A nanobody against a helix-turn-helix transcriptional regulator

The nanobody covered a patch of helices and adjoining loops on a helix-turn-helix transcriptional regulator from Oscillospiraceae. All structures were modeled, and the effects on binding are computed estimates that no experiment has checked.

Target, possibly a single domain: MAVCYNKLWKLLIDRGLNKTQLCKEANITTNAMARLGRNEDVRVDVLVKICTVLNCTVDDILEIIPESDLQKRGSQG

Starting nanobody: DVQLQASGGGSVQAGGSLRLSCVASQNIDKFVTMGWYRQVPGSQRERVALIFRSTLNYAGSVEGRFTISRDNAKNSIYLQMNNLKPEDSAVYYCRADDRNDYWGQGTQVTVSS

Numbering runs sequentially along each chain, without an antibody scheme, and residues belong to the nanobody unless marked as the target's. Each step was compared with the reference, the best design up to that point.

1. Two CDR2 swaps came first: F to I at position 52 and R to D at position 53. F52 had packed against target L17, Q21, E25, V53 and L54, and R53 against target E25 and V53. The result was a large predicted loss, with no reliable pose. Isoleucine may have covered too little surface, or aspartate may have repelled target E25.

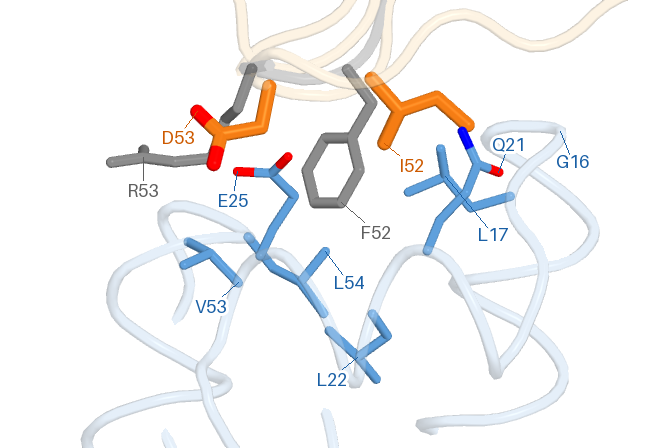
The swaps at 52 and 53 near target L17, Q21, E25 and V53, laid onto the earlier pose, with old side chains gray, new ones orange and target residues blue. Each close-up shows one of several predicted models, with close polar atoms joined by dashes; a bond that most other predictions lack is treated as absent in the text.

2. T to Y at position 55 was paired with D to S at CDR3 position 98. T55 had contacted target Q21, K24 and E25, while the D98 backbone hydrogen-bonded to target R15. The pair was expected to help and became the reference. Y55 packed on target Q21 and E25, and S98 kept the backbone bond, although some neighboring CDR2 contacts lapsed. The ring's broader surface may have contributed, but neither swap was isolated.

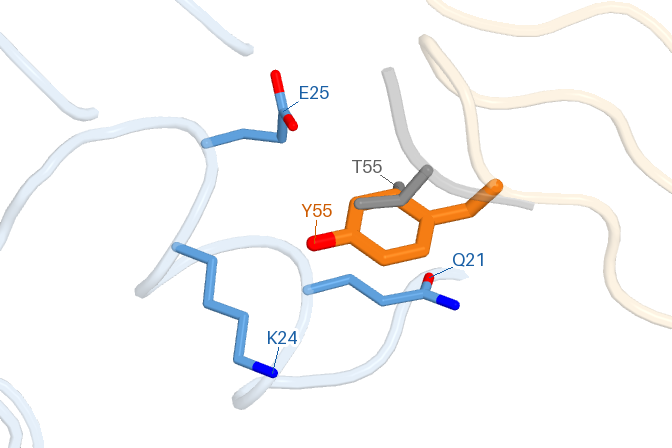
T to Y at position 55, with target Q21, K24 and E25.

3. R to K at position 95 changed a CDR3 residue that hydrogen-bonded to the backbone of target D14. A large predicted loss followed, and the binder could not be confidently placed. In these surroundings, the shorter lysine may have been poorly positioned to make that bond.

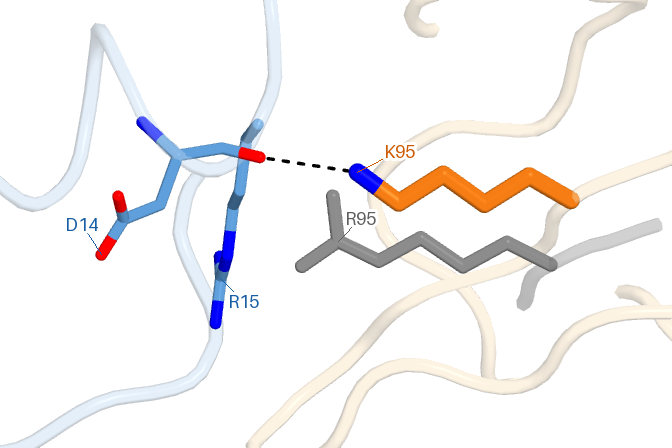
R to K at position 95, with target D14 and R15.

4. R to S at position 53 replaced the arginine that packed against target E25 and formed a salt bridge with it. This was expected to hurt badly. No dependable pose emerged, plausibly because serine has neither the reach nor the charge to engage the glutamate.

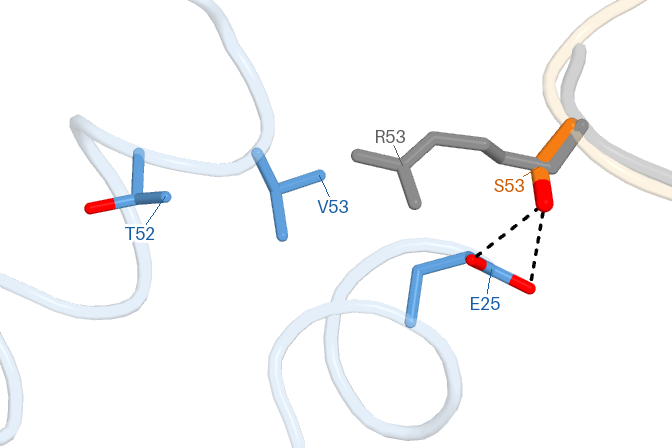
R to S at position 53, with target E25, T52 and V53.

5. This step combined Y to T at position 55, R to F at position 95 and R to Y at position 99. Y55 had rested on target Q21 and E25, R95 had bonded to the target D14 backbone, and R99 had grazed the loop around target N55. The predicted loss was large and the pose uncertain. Phenylalanine cannot donate a side-chain hydrogen bond, which is one possible cause.

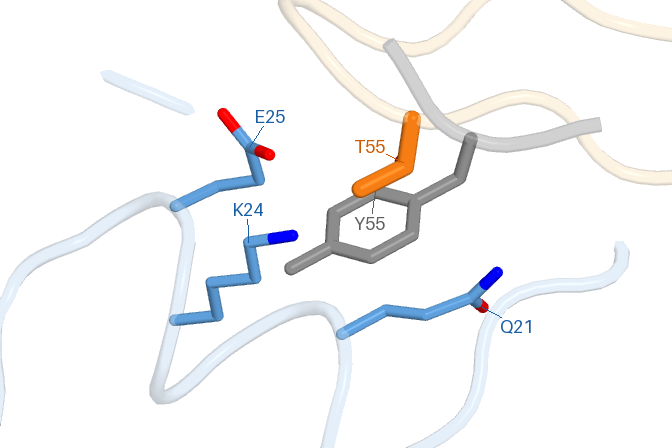
Y to T at position 55, with target Q21, K24 and E25.

6. R to K at position 53 altered the salt-bridge partner of target E25. It produced a large predicted loss and no settled pose. Charge alone was apparently insufficient, so arginine's length and flat guanidinium group probably mattered.

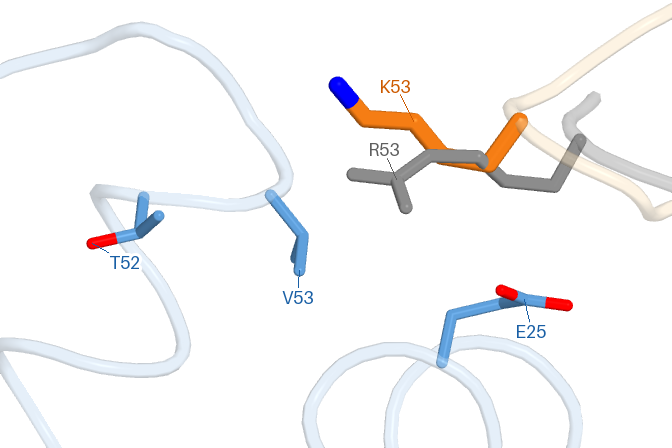
R to K at position 53, with target E25, T52 and V53.

7. The swaps were L to V at position 50, R to K at position 95 and N to G at position 100. L50 in CDR2 had packed on target G16, R95 had bonded to the target D14 backbone, and N100 in CDR3 had no lasting contact. Together they gave a predicted gain and a new reference.

V50 only brushed target R15, and K95 kept the backbone bond. New hydrogen bonds joined framework Y37 to the target D14 backbone, N57 to the target G16 backbone, and Y55 to target E25. V32 and D97 lost their packing and salt bridge, respectively, with target R15. Given step 3, lysine seemed to depend on its companions: a smaller valine or flexible glycine may have let the binder settle differently.

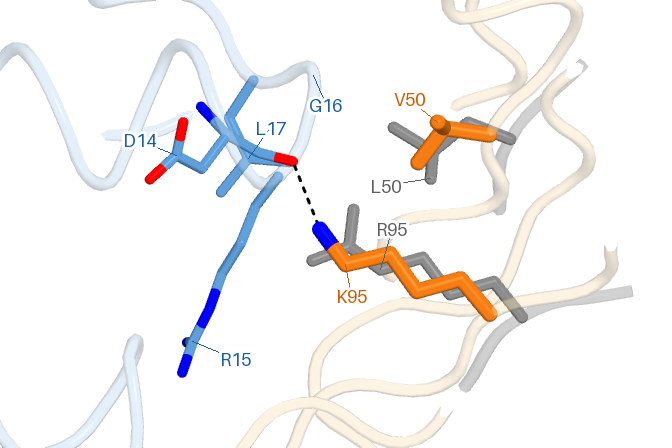
The swaps at 50 and 95, with target D14, R15, G16 and L17.

8. V to Q at position 50 lengthened a side chain that scarcely reached target R15. The swap was expected to hurt. Q50 bonded to the target R15 backbone, but Y37 and N57 lost their bonds to the same stretch of backbone. Glutamine may have crowded out its neighbors.

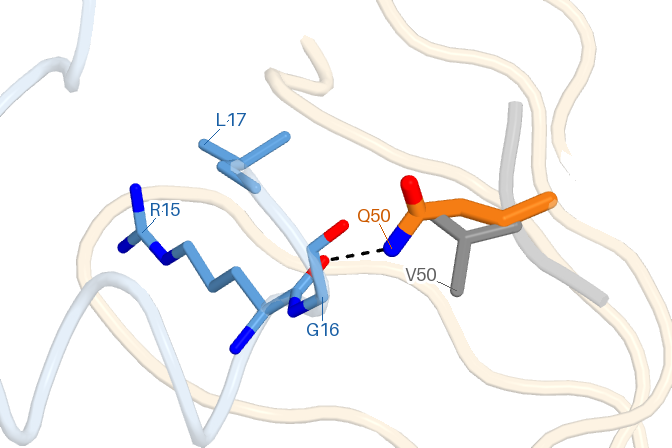
V to Q at position 50, with target R15, G16 and L17.

9. V to L at position 50, Y to T at position 55 and S to D at position 98 restored starting residues. V50 had brushed target R15, Y55 had engaged target Q21 and E25, and S98 had bonded to target R15 and N55. A large predicted loss resulted. L50 and T55 recovered their original contacts, but D98 lacked the bond to target N55, and both the Y37 bond and the R53 salt bridge disappeared. The regained packing apparently did not compensate.

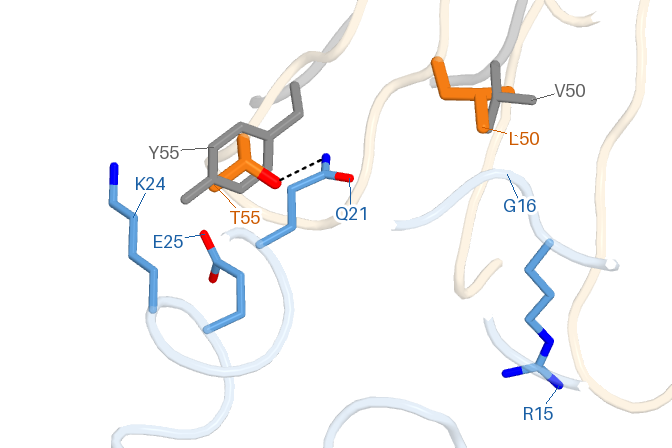
The swaps at 55 and 50, with target R15, G16, Q21, K24 and E25.

10. V to L at position 50 accompanied D to T at CDR3 position 97. V50 had lightly touched target R15, and D97 had packed against it. The combination was expected to hurt severely and yielded no trustworthy pose. Added bulk or the removal of an acid beside that arginine could have been responsible.

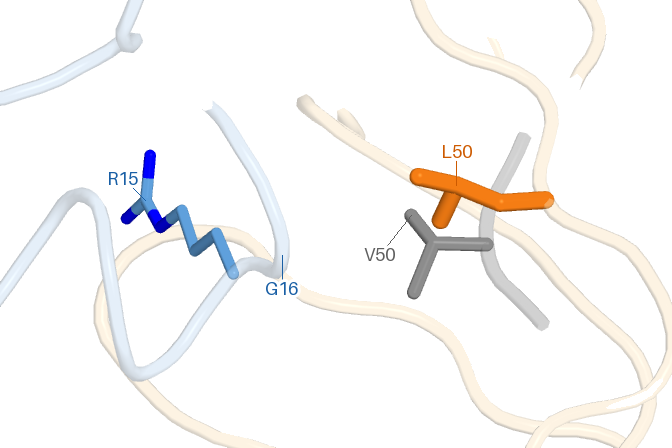
V to L at position 50, with target R15 and G16.

11. F to I at position 52 was combined with K to Y at position 95. F52 had covered target L17, Q21, E25 and V53, and K95 had bonded to the target D14 backbone. The predicted loss was large, with the placement unresolved. As in step 1, losing the phenylalanine ring was a plausible cause, though tyrosine may also have fitted poorly.

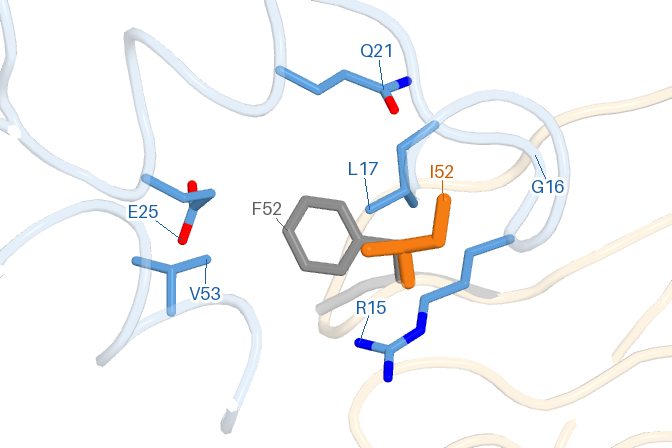
F to I at position 52, laid onto the earlier pose, with target L17, Q21, E25 and V53.

12. The next swaps were V to L at position 50, K to R at position 95 and S to D at position 98. The outgoing residues had respectively grazed target R15, bonded to the target D14 backbone, and bonded to target R15 and N55. This brought a large predicted loss and no reliable pose. All the incoming residues had docked in the starting design, suggesting that their fit depended on context.

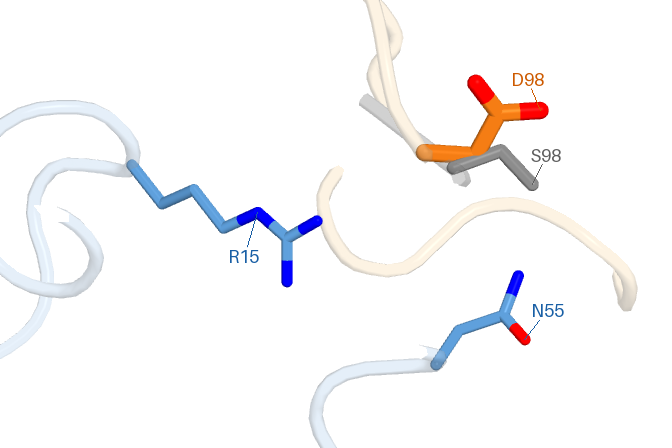
S to D at position 98, with target R15 and N55.

13. CDR3 received D to V at position 97, S to D at position 98 and R to G at position 99. D97 and S98 had held target R15, while S98 bonded to target N55 and R99 skimmed it. The outcome was a predicted loss. V97 still packed on target R15 and G99 made only glancing contact. D98 bonded to target N55 but lost the backbone bond to target R15, and framework R47 released target I13 and G16. A looser hold on this region may explain the decline.

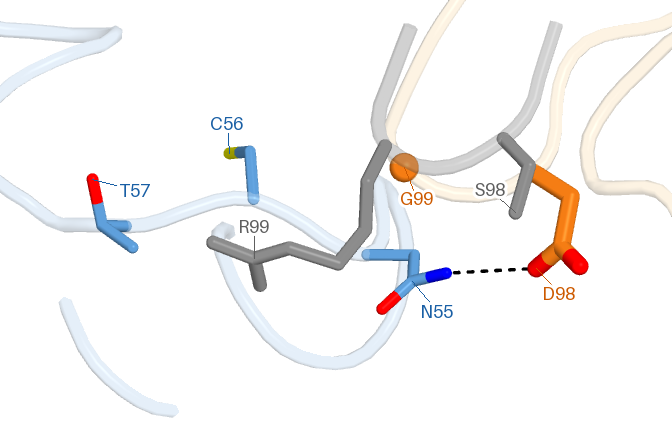
The swaps at 98 and 99, with target N55, C56 and T57.

14. N to Y at CDR2 position 57 came with D to T at position 97. N57 had bonded to target Q21 and the target G16 backbone, and D97 had packed on target R15. They were expected to hurt greatly, and the pose was indeterminate. Tyrosine probably could not reproduce the compact amide's bonds, although threonine had also featured in the loss at step 10.

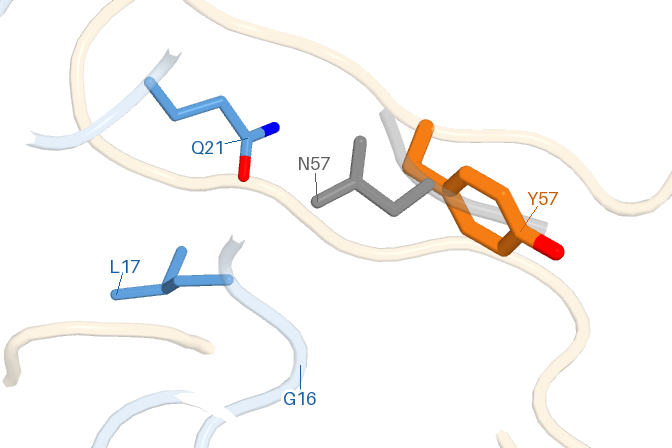
N to Y at position 57, with target G16, L17 and Q21.

15. T to Y at CDR1 position 33 and D to Y at position 97 replaced residues that packed on target L17 and R15, respectively. The pair incurred a large predicted loss. Both rings packed on target R15, and Y97 hydrogen-bonded to it, but Y37 and K95 let go of target D14 and S98 lost its bond to target R15. The added bulk likely displaced these polar contacts.

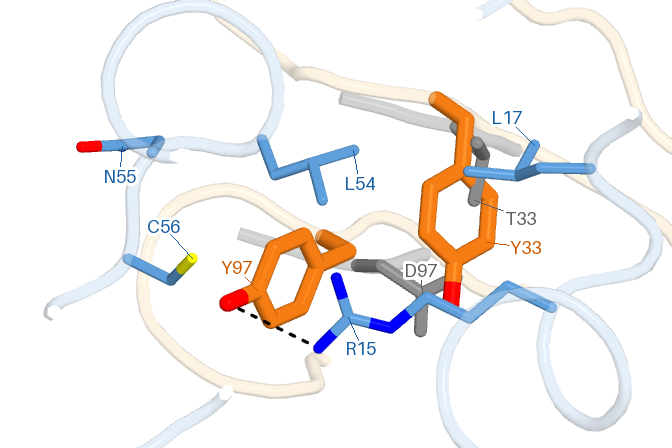
The swaps at 97 and 33, with target R15, L17, L54 and N55.

16. D to S at position 101 changed a CDR3 residue with no persistent target contact. The swap gave a predicted gain and was kept. S101 also stayed clear of the target, and R47 lost its bond to the target I13 backbone, so the contacts did not explain the improvement.

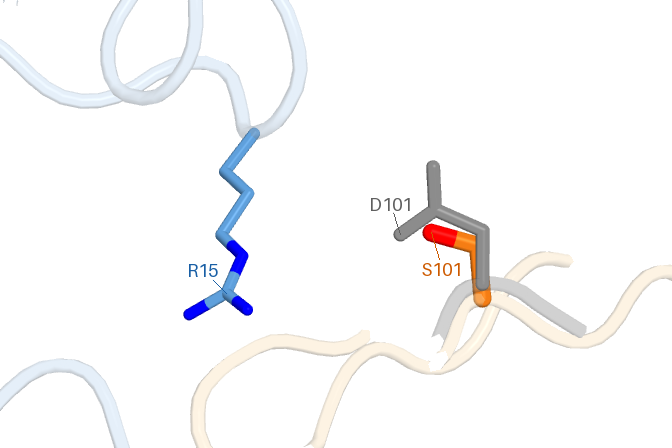
D to S at position 101, with target R15.

The design from step 16 was the best overall, with a confidently modeled interface and a large predicted gain over the start. It carried V50, Y55, K95, S98, G100 and S101.

Final nanobody: DVQLQASGGGSVQAGGSLRLSCVASQNIDKFVTMGWYRQVPGSQRERVAVIFRSYLNYAGSVEGRFTISRDNAKNSIYLQMNNLKPEDSAVYYCKADSRGSYWGQGTQVTVSS

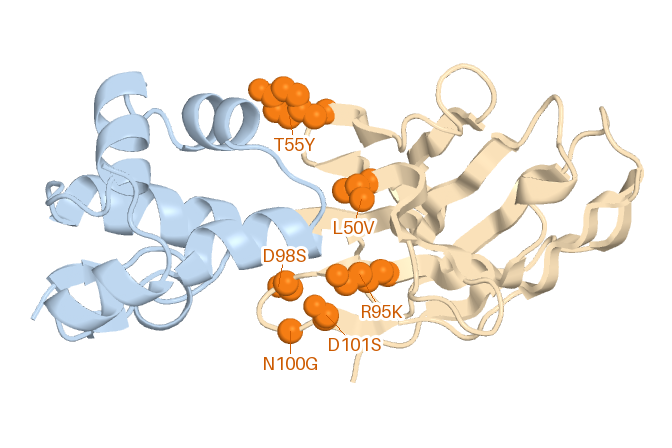
The final complex, with the target pale blue, the nanobody pale orange and side chains that differ from the start as orange spheres.

On this target, the predictions favored aromatic F52 over target L17, Q21, E25 and V53, with R53 and Y55 engaging target E25. They also favored hydrogen-bond donors facing the target backbone: Y37 and K95 at target D14, and N57 at target G16. Lysine at 95 was favored only alongside V50 and G100. Compact V32 and T33 supplied packing, while D97 and S98 held target R15 and S98 also bonded to target N55. The predictions argued against serine or lysine at 53, glutamine at 50 and, from combined swaps only, new rings at 33, 57, 95 or 97. New contacts tended not to pay when they cost the hydrogen bonds to the target backbone.